# Side-chain swaps in an antibody Fv against an Anaeromyxobacter hemerythrin-like protein

The target is a hemerythrin-like, metal-binding protein from Anaeromyxobacter, or possibly one domain of it. The site is a helical surface where acidic and basic side chains lie alongside aromatic and aliphatic ones.

Target sequence: MGARWSPALELGHDVIDRQHQELFRRYESLVQALARGDRAEVAPLFEFLGSYVVEHFADEERIMSETAFPGLTVHKASHDRFVREYHALRELFERAGPTAAIAVRAETWIADWLATHIGATDAHLARHLRGTR

Starting Fv: VH: QVQLVQSGAEVKKPGASVKVSCKASGYTFTSYAMHWVRQAPGQGLEWMGYIFDYIGLEKYNEKFKGKATMTSDTSASTAYMELSSLRSDDTAVYYCARRSNLSPGAMAYWGQGTTVTVSS VL: DIVMTQSPSTLSASVGDRVTITCKASQSISYDLAWYQQKPGKAPKLLISDADKLESGVPSRFSGSGSGTEFTLTISSLQPDDFATYFCQQYYGGIRTFGQGTKLEIK

A model of the two together, with the target as the first chain:
């Protein structure tokens, strides 16, 4: 289980495709930290992933705006939801620390989001960027 | 294009405080963290921390906790870094920086630097 | 904190030389390593990210390599404009740390 990068997920945009690959790589680092039982490294990795995803969203939204992507409003709503849910999980890390239960919740949530966002939601953007309406 | 323009040089006495500004343009300010980096005279670079106001994140290098306070004004697209209880060893050039669009942690965009001099 | 140690601290070379600067991490940082050039009185300039990705507008004589704990910056044919101090920086963890710098002096 877990999210995996594949070339089938490419949008055809160099910056965004590199950022998507990087998100999967950071997720892999999180999974490896959990497998080692290194809970002290989990919270920093989760924090880095969350902040990077938000910055990545800004780049995606800029591209959607520049190319007149008709799904921008719905896509941005998905991004804004991620930010709210991330903030809630990060507050749990701050209050309770990197317990095994909270670390697994964060890993599962990121994996589910990566699979849904990149594997399904961004597929519409990929089609648009290739000139499909 | 992305530009970071910092406030001018400051000369302060020990015990005072100073607030350095960094005005951003050429990108959506609220969508990226702003980092601060210090360089004492003749020395290397030290990462001080970042502020990412949109998601309520800030992170300080432990060395600068209690010394530095990072804030931002999103309506002015401006980040601030305040140094309190200044000492002579706070004399340095202070930079703001933003990450590359291509890398998760490499700083591609830098302000011109603000020299803070603390002397009696 | 992840400590980044550069060597040498100072390097003297002639125009046209191939030079190599090394950066070692106190623990594995994968390929989360950037190289910067800094000239006196100027902000650092990003040369290389992700250990080996050359930034746009940086001359192709600059290259990076390495992963894990050991990384190199290479200048294949030194030019007069390359006189500067070079820094590595890791971004594997939440805390960024820089190497202490390598001053490259032209003979």
């Amino acid at each position: 289980m877990g999210a995996r990068w594949s070339p089938a997920l490419e949008l055809g945009h160099d910056v965004i495709d590199r950022q998507h690959q990087e998100l999967f790589r950071r997720y892999e680092s999180l999974v490896q930290a959990l497998a080692r039982g290194d809970r002290a490294e989990v919270a920093p990795l989760f924090e880095f992933l969350g902040s990077y995803v938000v910055e990545h969203f800004a780049d995606e939204e800029r591209i959607m705006s520049e190319t007149a992507f008709p799904g921008l409003t719905v896509h941005k709503a998905s991004h804004d939801r991620f930010v709210r849910e991330y903030h809630a999980l990060r507050e749990l890390f701050e209050r309770a620390g990197p317990t095994a239960a909270i670390a697994v919740r964060a890993e599962t949530w990121i994996a589910d989001w990566l699979a849904t966002h990149i594997g399904a939601t961004d597929a519409h953007l990929a089609r648009h960027l290739r000139g499909t309406r | 294009q992305v530009q970071l323009v910092q406030s001018g040089a400051e000369v302060k006495k020990p015990g005072a405080s100073v607030k350095v500004s960094c005005k951003a343009s050429g990108y959506t300010f609220t969508s990226y963290a702003m980092h601060w980096v210090r360089q004492a005279p003749g020395q290397g670079l030290e990462w001080m921390g970042y502020i990412f106001d949109y998601i309520g994140l800030e992170k300080y290098n432990e060395k600068f906790k209690g010394k530095a306070t990072m804030t931002s004004d999103t309506s002015a697209s401006t980040a601030y870094m305040e140094l309190s209880s200044l000492r002579s060893d706070d004399t340095a050039v202070y930079y703001c920086a933003r990450r590359s669009n291509l890398s998760p942690g490499a700083m591609a965009y830098w302000g011109q630097g603000t020299t803070v001099t603390v002397s009696s | 904190d992840i400590v980044m140690t550069q060597s040498p601290s100072t390097l003297s070379a002639s125009v046209g030389d191939r030079v190599t600067i090394t950066c070692k991490a106190s623990q594995s940082i994968s390929y989360d390593l950037a190289w910067y050039q800094q000239k006196p009185g100027k902000a650092p300039k990003l040369l290389i990210s992700d250990a080996d990705k050359l930034e746009s507008g940086v001359p192709s004589r600059f290259s990076g390599s390495g992963s894990g704990t050991e990384f190199t910056l290479t200048i294949s044919s030194l030019q007069p404009d390359d006189f500067a101090t070079y820094f590595c920086q890791q971004y594997y963890g939440g805390i960024r740390t820089f190497g202490q710098g390598t001053k490259l002096e032209i003979k």

All structures and effects on binding described here are computed, not measured. Numbering runs sequentially along each chain; antibody residues are marked heavy or light, and unmarked residues are the target's. Each variant is built on and compared with the parent, the best design so far.

## Heavy Y54K + P104G

With heavy Y54K + P104G, predicted binding drops sharply. In the parent, heavy Y54 rests against V54 and V83 and hydrogen-bonds to D80, while heavy P104 in CDR-H3 fits against E22, F48 and Y52. The variant cannot be placed reliably. Glycine may cost both packing and loop rigidity, but neither swap is tested alone.

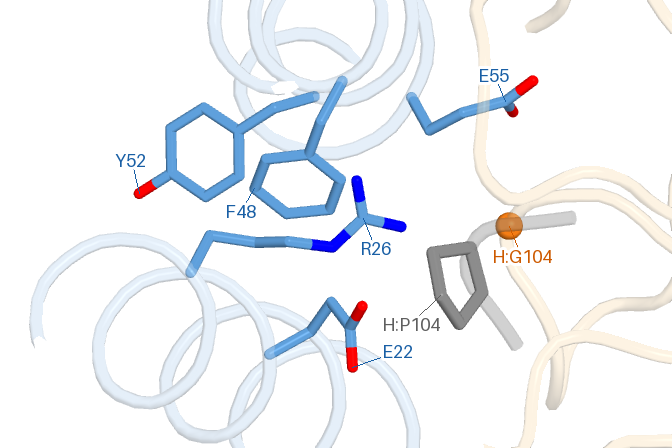
Heavy P104G, with the old side chain gray, the new residue orange, and target E22, R26, F48, Y52 and E55 blue. Here and below, any dashes link polar atoms that lie close in one sampled model; the text counts only contacts that most of the models share.

## Heavy L102G

If heavy L102G is tested, it should come out far behind the parent. This CDR-H3 leucine lies against V15 and R18, and without it no dependable binding arrangement emerges. Its nonpolar bulk probably anchors the loop.

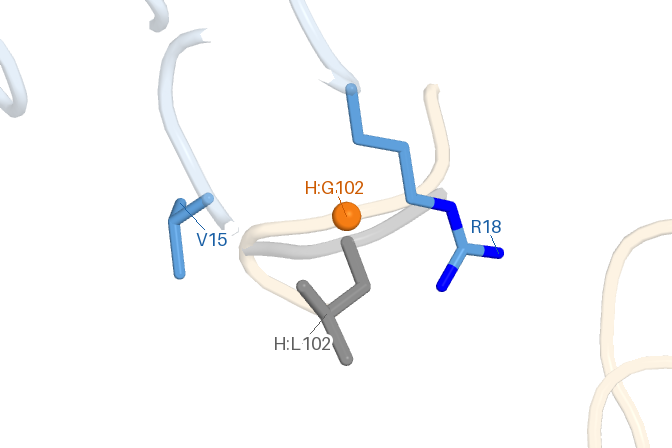
Heavy L102G near V15 and R18, with the variant overlaid on the parent's pose.

## Heavy R99Y

Following heavy R99Y, modelled binding is greatly reduced. The CDR-H3 arginine contacts Y52 and forms a salt bridge with E55, whereas the variant's placement is uncertain. Tyrosine offers bulk without positive charge, a likely mismatch for this acidic spot.

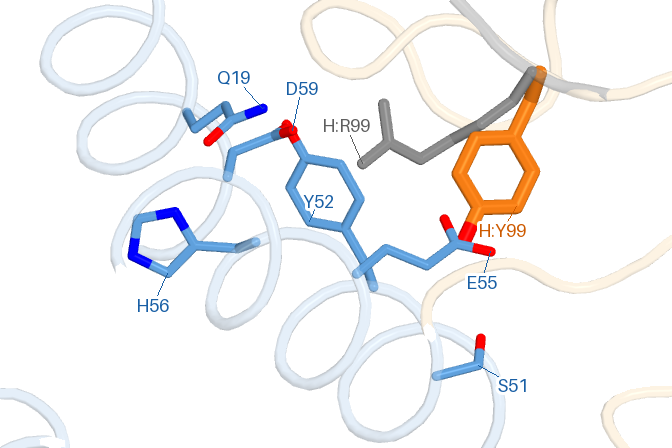
Heavy R99Y overlaid on the parent's pose, near Y52, E55 and D59.

## Light G93L

Due to light G93L, the predicted interaction is reinforced. The CDR-L3 glycine has no consistent target contact, but leucine reaches E41, P44 and L45, plausibly covering an unused nonpolar patch. Heavy P104 also picks up R26. This variant becomes the parent.

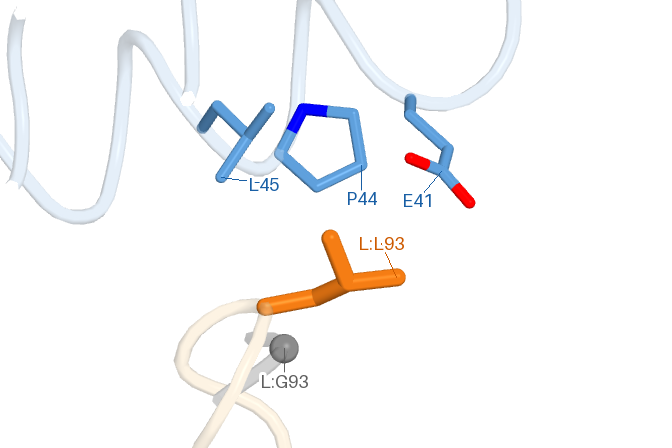
Light G93L with E41, P44 and L45.

## Heavy L57I + G105A

With heavy L57I + G105A, binding drops in the model. Isoleucine in CDR-H2 keeps the leucine's contact with R90 but loses E47, while alanine presses on F48, which glycine only grazes. Heavy I55 also loses V83, and heavy L102 its backbone hydrogen bond to Y52. These losses may outweigh the added packing, and neither swap is kept.

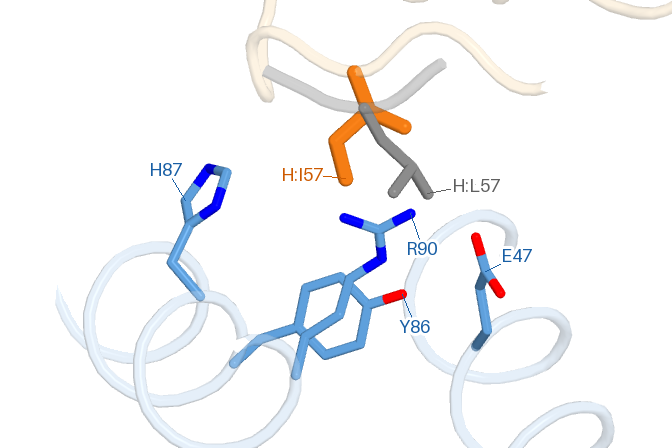
Heavy L57I with E47, Y86, H87 and R90.

## Heavy F52I + K59R

Heavy F52I + K59R should come out about level with the parent. In CDR-H2, phenylalanine covers S51, V54 and E55, while isoleucine only skims the last two. Arginine trades the lysine's salt bridge to E47 for faint contact with P44 and E47. Heavy L57 gains S51, but the contacts do not fully explain the tolerance. The parent stays.

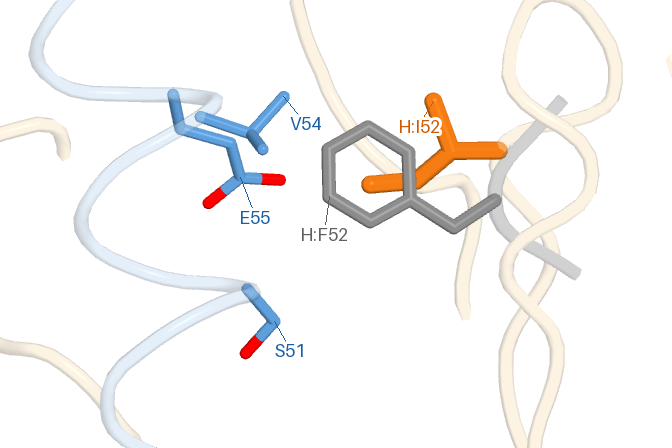
Heavy F52I with S51, V54 and E55.

## Light Y91L

Following light Y91L, predicted binding is much reduced. The CDR-L3 tyrosine sits against F48, and the leucine variant yields no trustworthy complex. A broad ring may suit that aromatic neighbour better than a branched chain does.

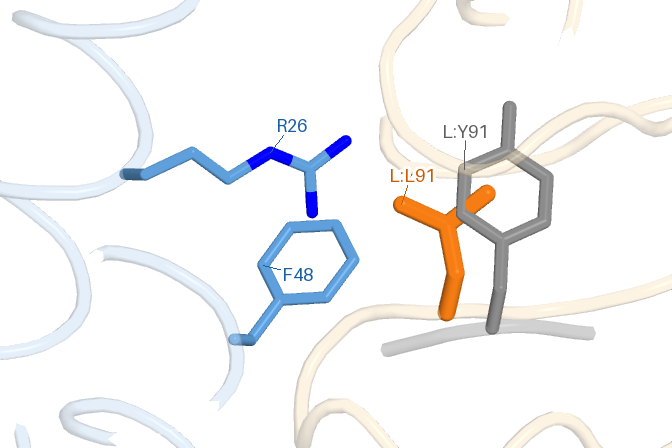
Light Y91L with R26 and F48.

## Heavy Y54K + P104A

Due to heavy Y54K + P104A, the modelled interaction is strongly reinforced. Alanine retains the proline's contacts with E22, R26, F48 and Y52 and adds a backbone hydrogen bond to E22, plausibly through the amide hydrogen that proline lacks. Lysine keeps V54, gives up V83 and D80, and sits near the like-charged K76. Elsewhere, heavy Y32 gains packing against D59, light D50 meets R25, and light Y92 hydrogen-bonds to R36.

The contacts suggest that alanine is the helpful change, but no variant isolates it. Both swaps join light G93L in the new parent.

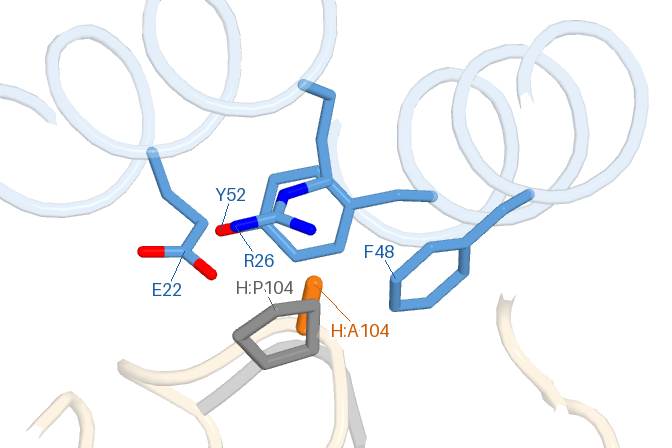
Heavy P104A with E22, R26, F48 and Y52.

## Light Y92G

With light Y92G, computed binding drops steeply. The tyrosine's hydrogen bonds to R36 and E41 give way to a backbone bond to R26. CDR-H3 also loses its backbone bonds to E22 and Y52, so the tyrosine may help seat both chains.

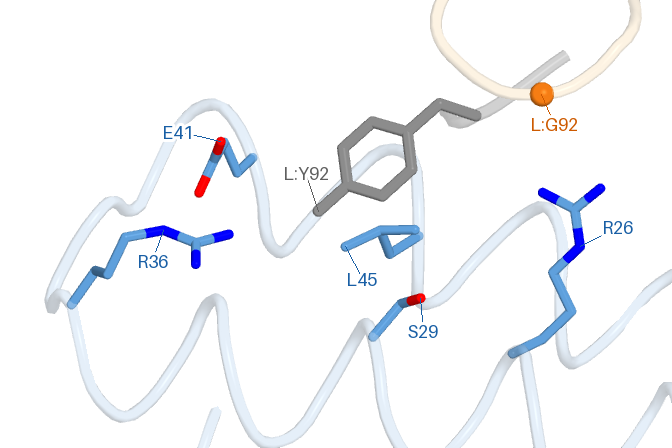
Light Y92G with R26, R36 and E41.

## Light L93H

If tested, light L93H should fall well behind the parent. Histidine still meets E41 and L45 and even hydrogen-bonds to E41, but the bonds from light Y92 to R36 and heavy A104 to E22 disappear. A polar ring seems to fit this patch less well than leucine.

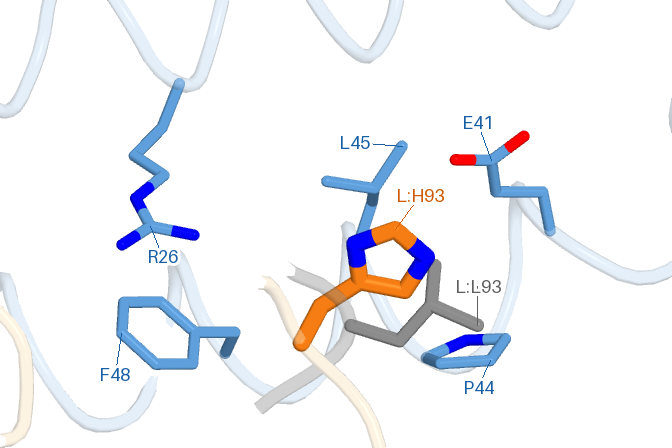
Light L93H with E41, P44 and L45.

## Heavy Y32H + A104V

Following heavy Y32H + A104V, expected binding is greatly reduced. In CDR-H1, histidine keeps E55 but loses the tyrosine's contact with A58 and hydrogen bond to D59. Valine touches the same residues as alanine, without the backbone bond to E22. Shorter reach at the first position or crowding at the second could be responsible.

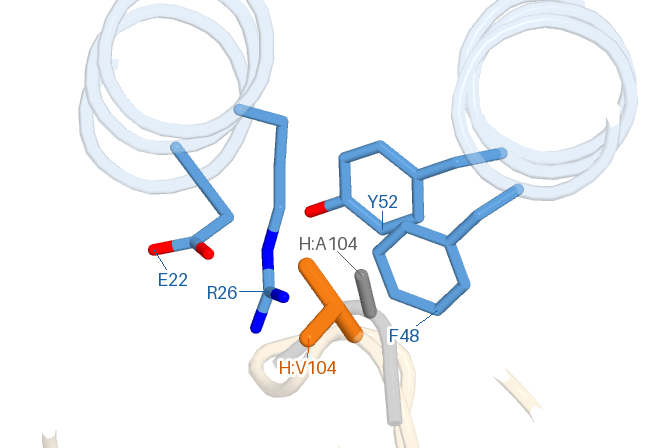
Heavy A104V with E22, R26, F48 and Y52.

## Heavy A104G + light Y92L

Due to heavy A104G + light Y92L, the predicted interaction is severely undermined. Of the alanine's contacts, glycine retains only a trace with Y52. Leucine just brushes R26 and cannot supply the tyrosine's hydrogen bonds to R36 and E41. Either loss could matter.

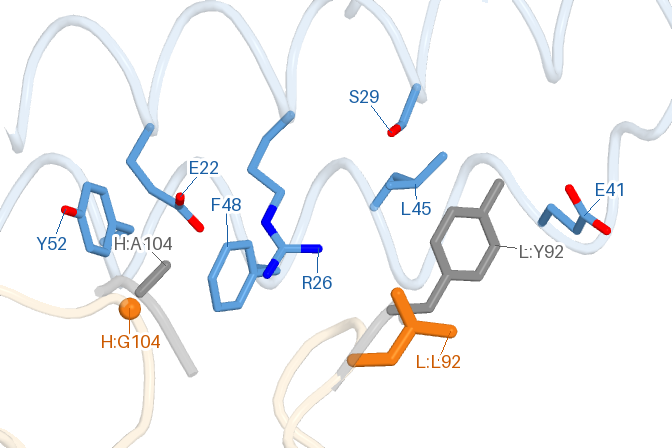
Heavy A104G + light Y92L with E22, R26, E41, F48 and Y52.

## Heavy L102G on the current parent

With heavy L102G in this background, binding drops sharply in the model. Glycine hardly reaches V15, and both the R18 contact and the backbone bond to Y52 vanish. The swaps carried forward apparently do not make this leucine dispensable.

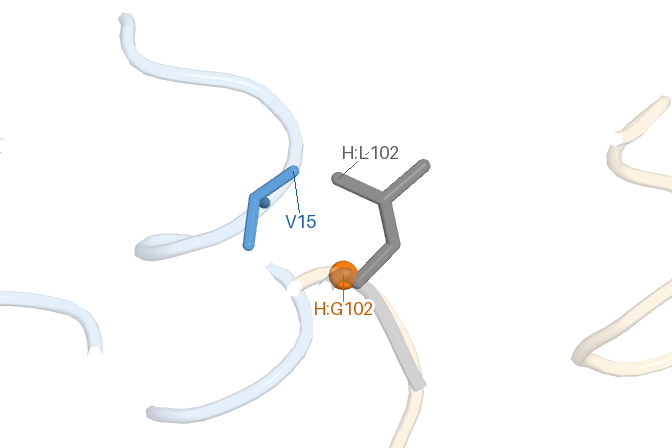
Heavy L102G near V15, with the parent overlaid on the variant's pose.

## Heavy Y32L + S103R

Heavy Y32L + S103R should come out far behind the parent. The tyrosine spans E55, A58 and D59, while the serine lies at the fringe of E22 and Y52. No reliable structure results, so a lost bond to D59 and crowding by arginine are only possible causes.

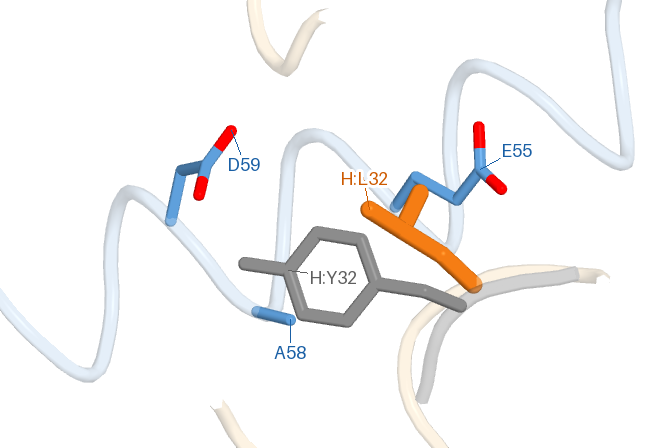
Heavy Y32L overlaid on the parent's pose, near E55, A58 and D59.

## Heavy F52Q + light Y91T

Following heavy F52Q + light Y91T, modelled binding is much reduced. Glutamine only skims S51, V54 and E55, which phenylalanine covers. Threonine trades the tyrosine's contact with F48 for a backbone bond to R26. The result echoes light Y91L, although the glutamine may contribute too.

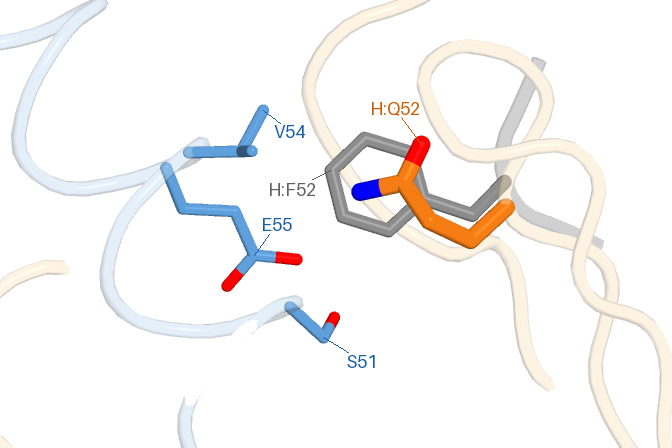
Heavy F52Q with S51, V54 and E55.

## Light G93L + heavy Y54K + heavy P104A

The best design overall carries these three swaps and is predicted to bind far better than the starting Fv, with a confidently modelled interface.

Final Fv: VH: QVQLVQSGAEVKKPGASVKVSCKASGYTFTSYAMHWVRQAPGQGLEWMGYIFDKIGLEKYNEKFKGKATMTSDTSASTAYMELSSLRSDDTAVYYCARRSNLSAGAMAYWGQGTTVTVSS VL: DIVMTQSPSTLSASVGDRVTITCKASQSISYDLAWYQQKPGKAPKLLISDADKLESGVPSRFSGSGSGTEFTLTISSLQPDDFATYFCQQYYLGIRTFGQGTKLEIK

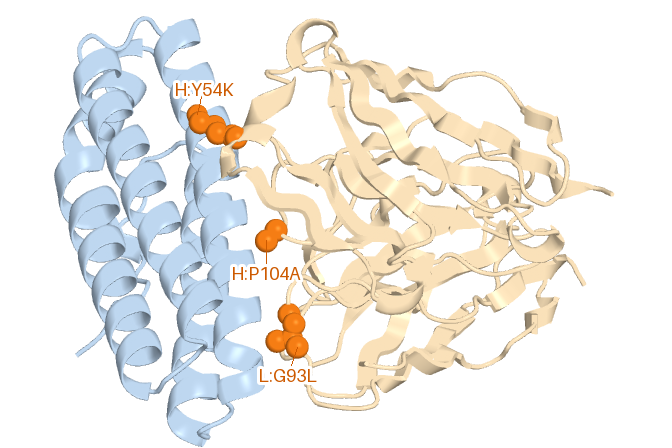
The whole final complex, with the target pale blue, the Fv pale orange and the side chains that differ from the start as orange spheres.

## What this target wants from a binder

The predictions favor an interface carried by CDR-H3 and CDR-L3. Single swaps support arginine at heavy 99 beside E55 and D59, leucine at heavy 102 against V15 and R18, tyrosine at light 91 against F48, tyrosine at light 92 bonding to R36 and E41, and leucine at light 93 against E41 and L45.

Paired swaps point less firmly to alanine at heavy 104, which combines packing with a backbone bond to E22, and to tyrosine at heavy 32, which reaches D59. CDR-H2 appears to tolerate some change at heavy 52, 54 and 59, though the lysine at heavy 54 has no demonstrated benefit of its own.

The predictions disfavor cutting contact residues back to glycine, replacing the charge at heavy 99 with an aromatic ring, removing the CDR-L3 tyrosines, and putting a polar ring at light 93, even when it adds a hydrogen bond.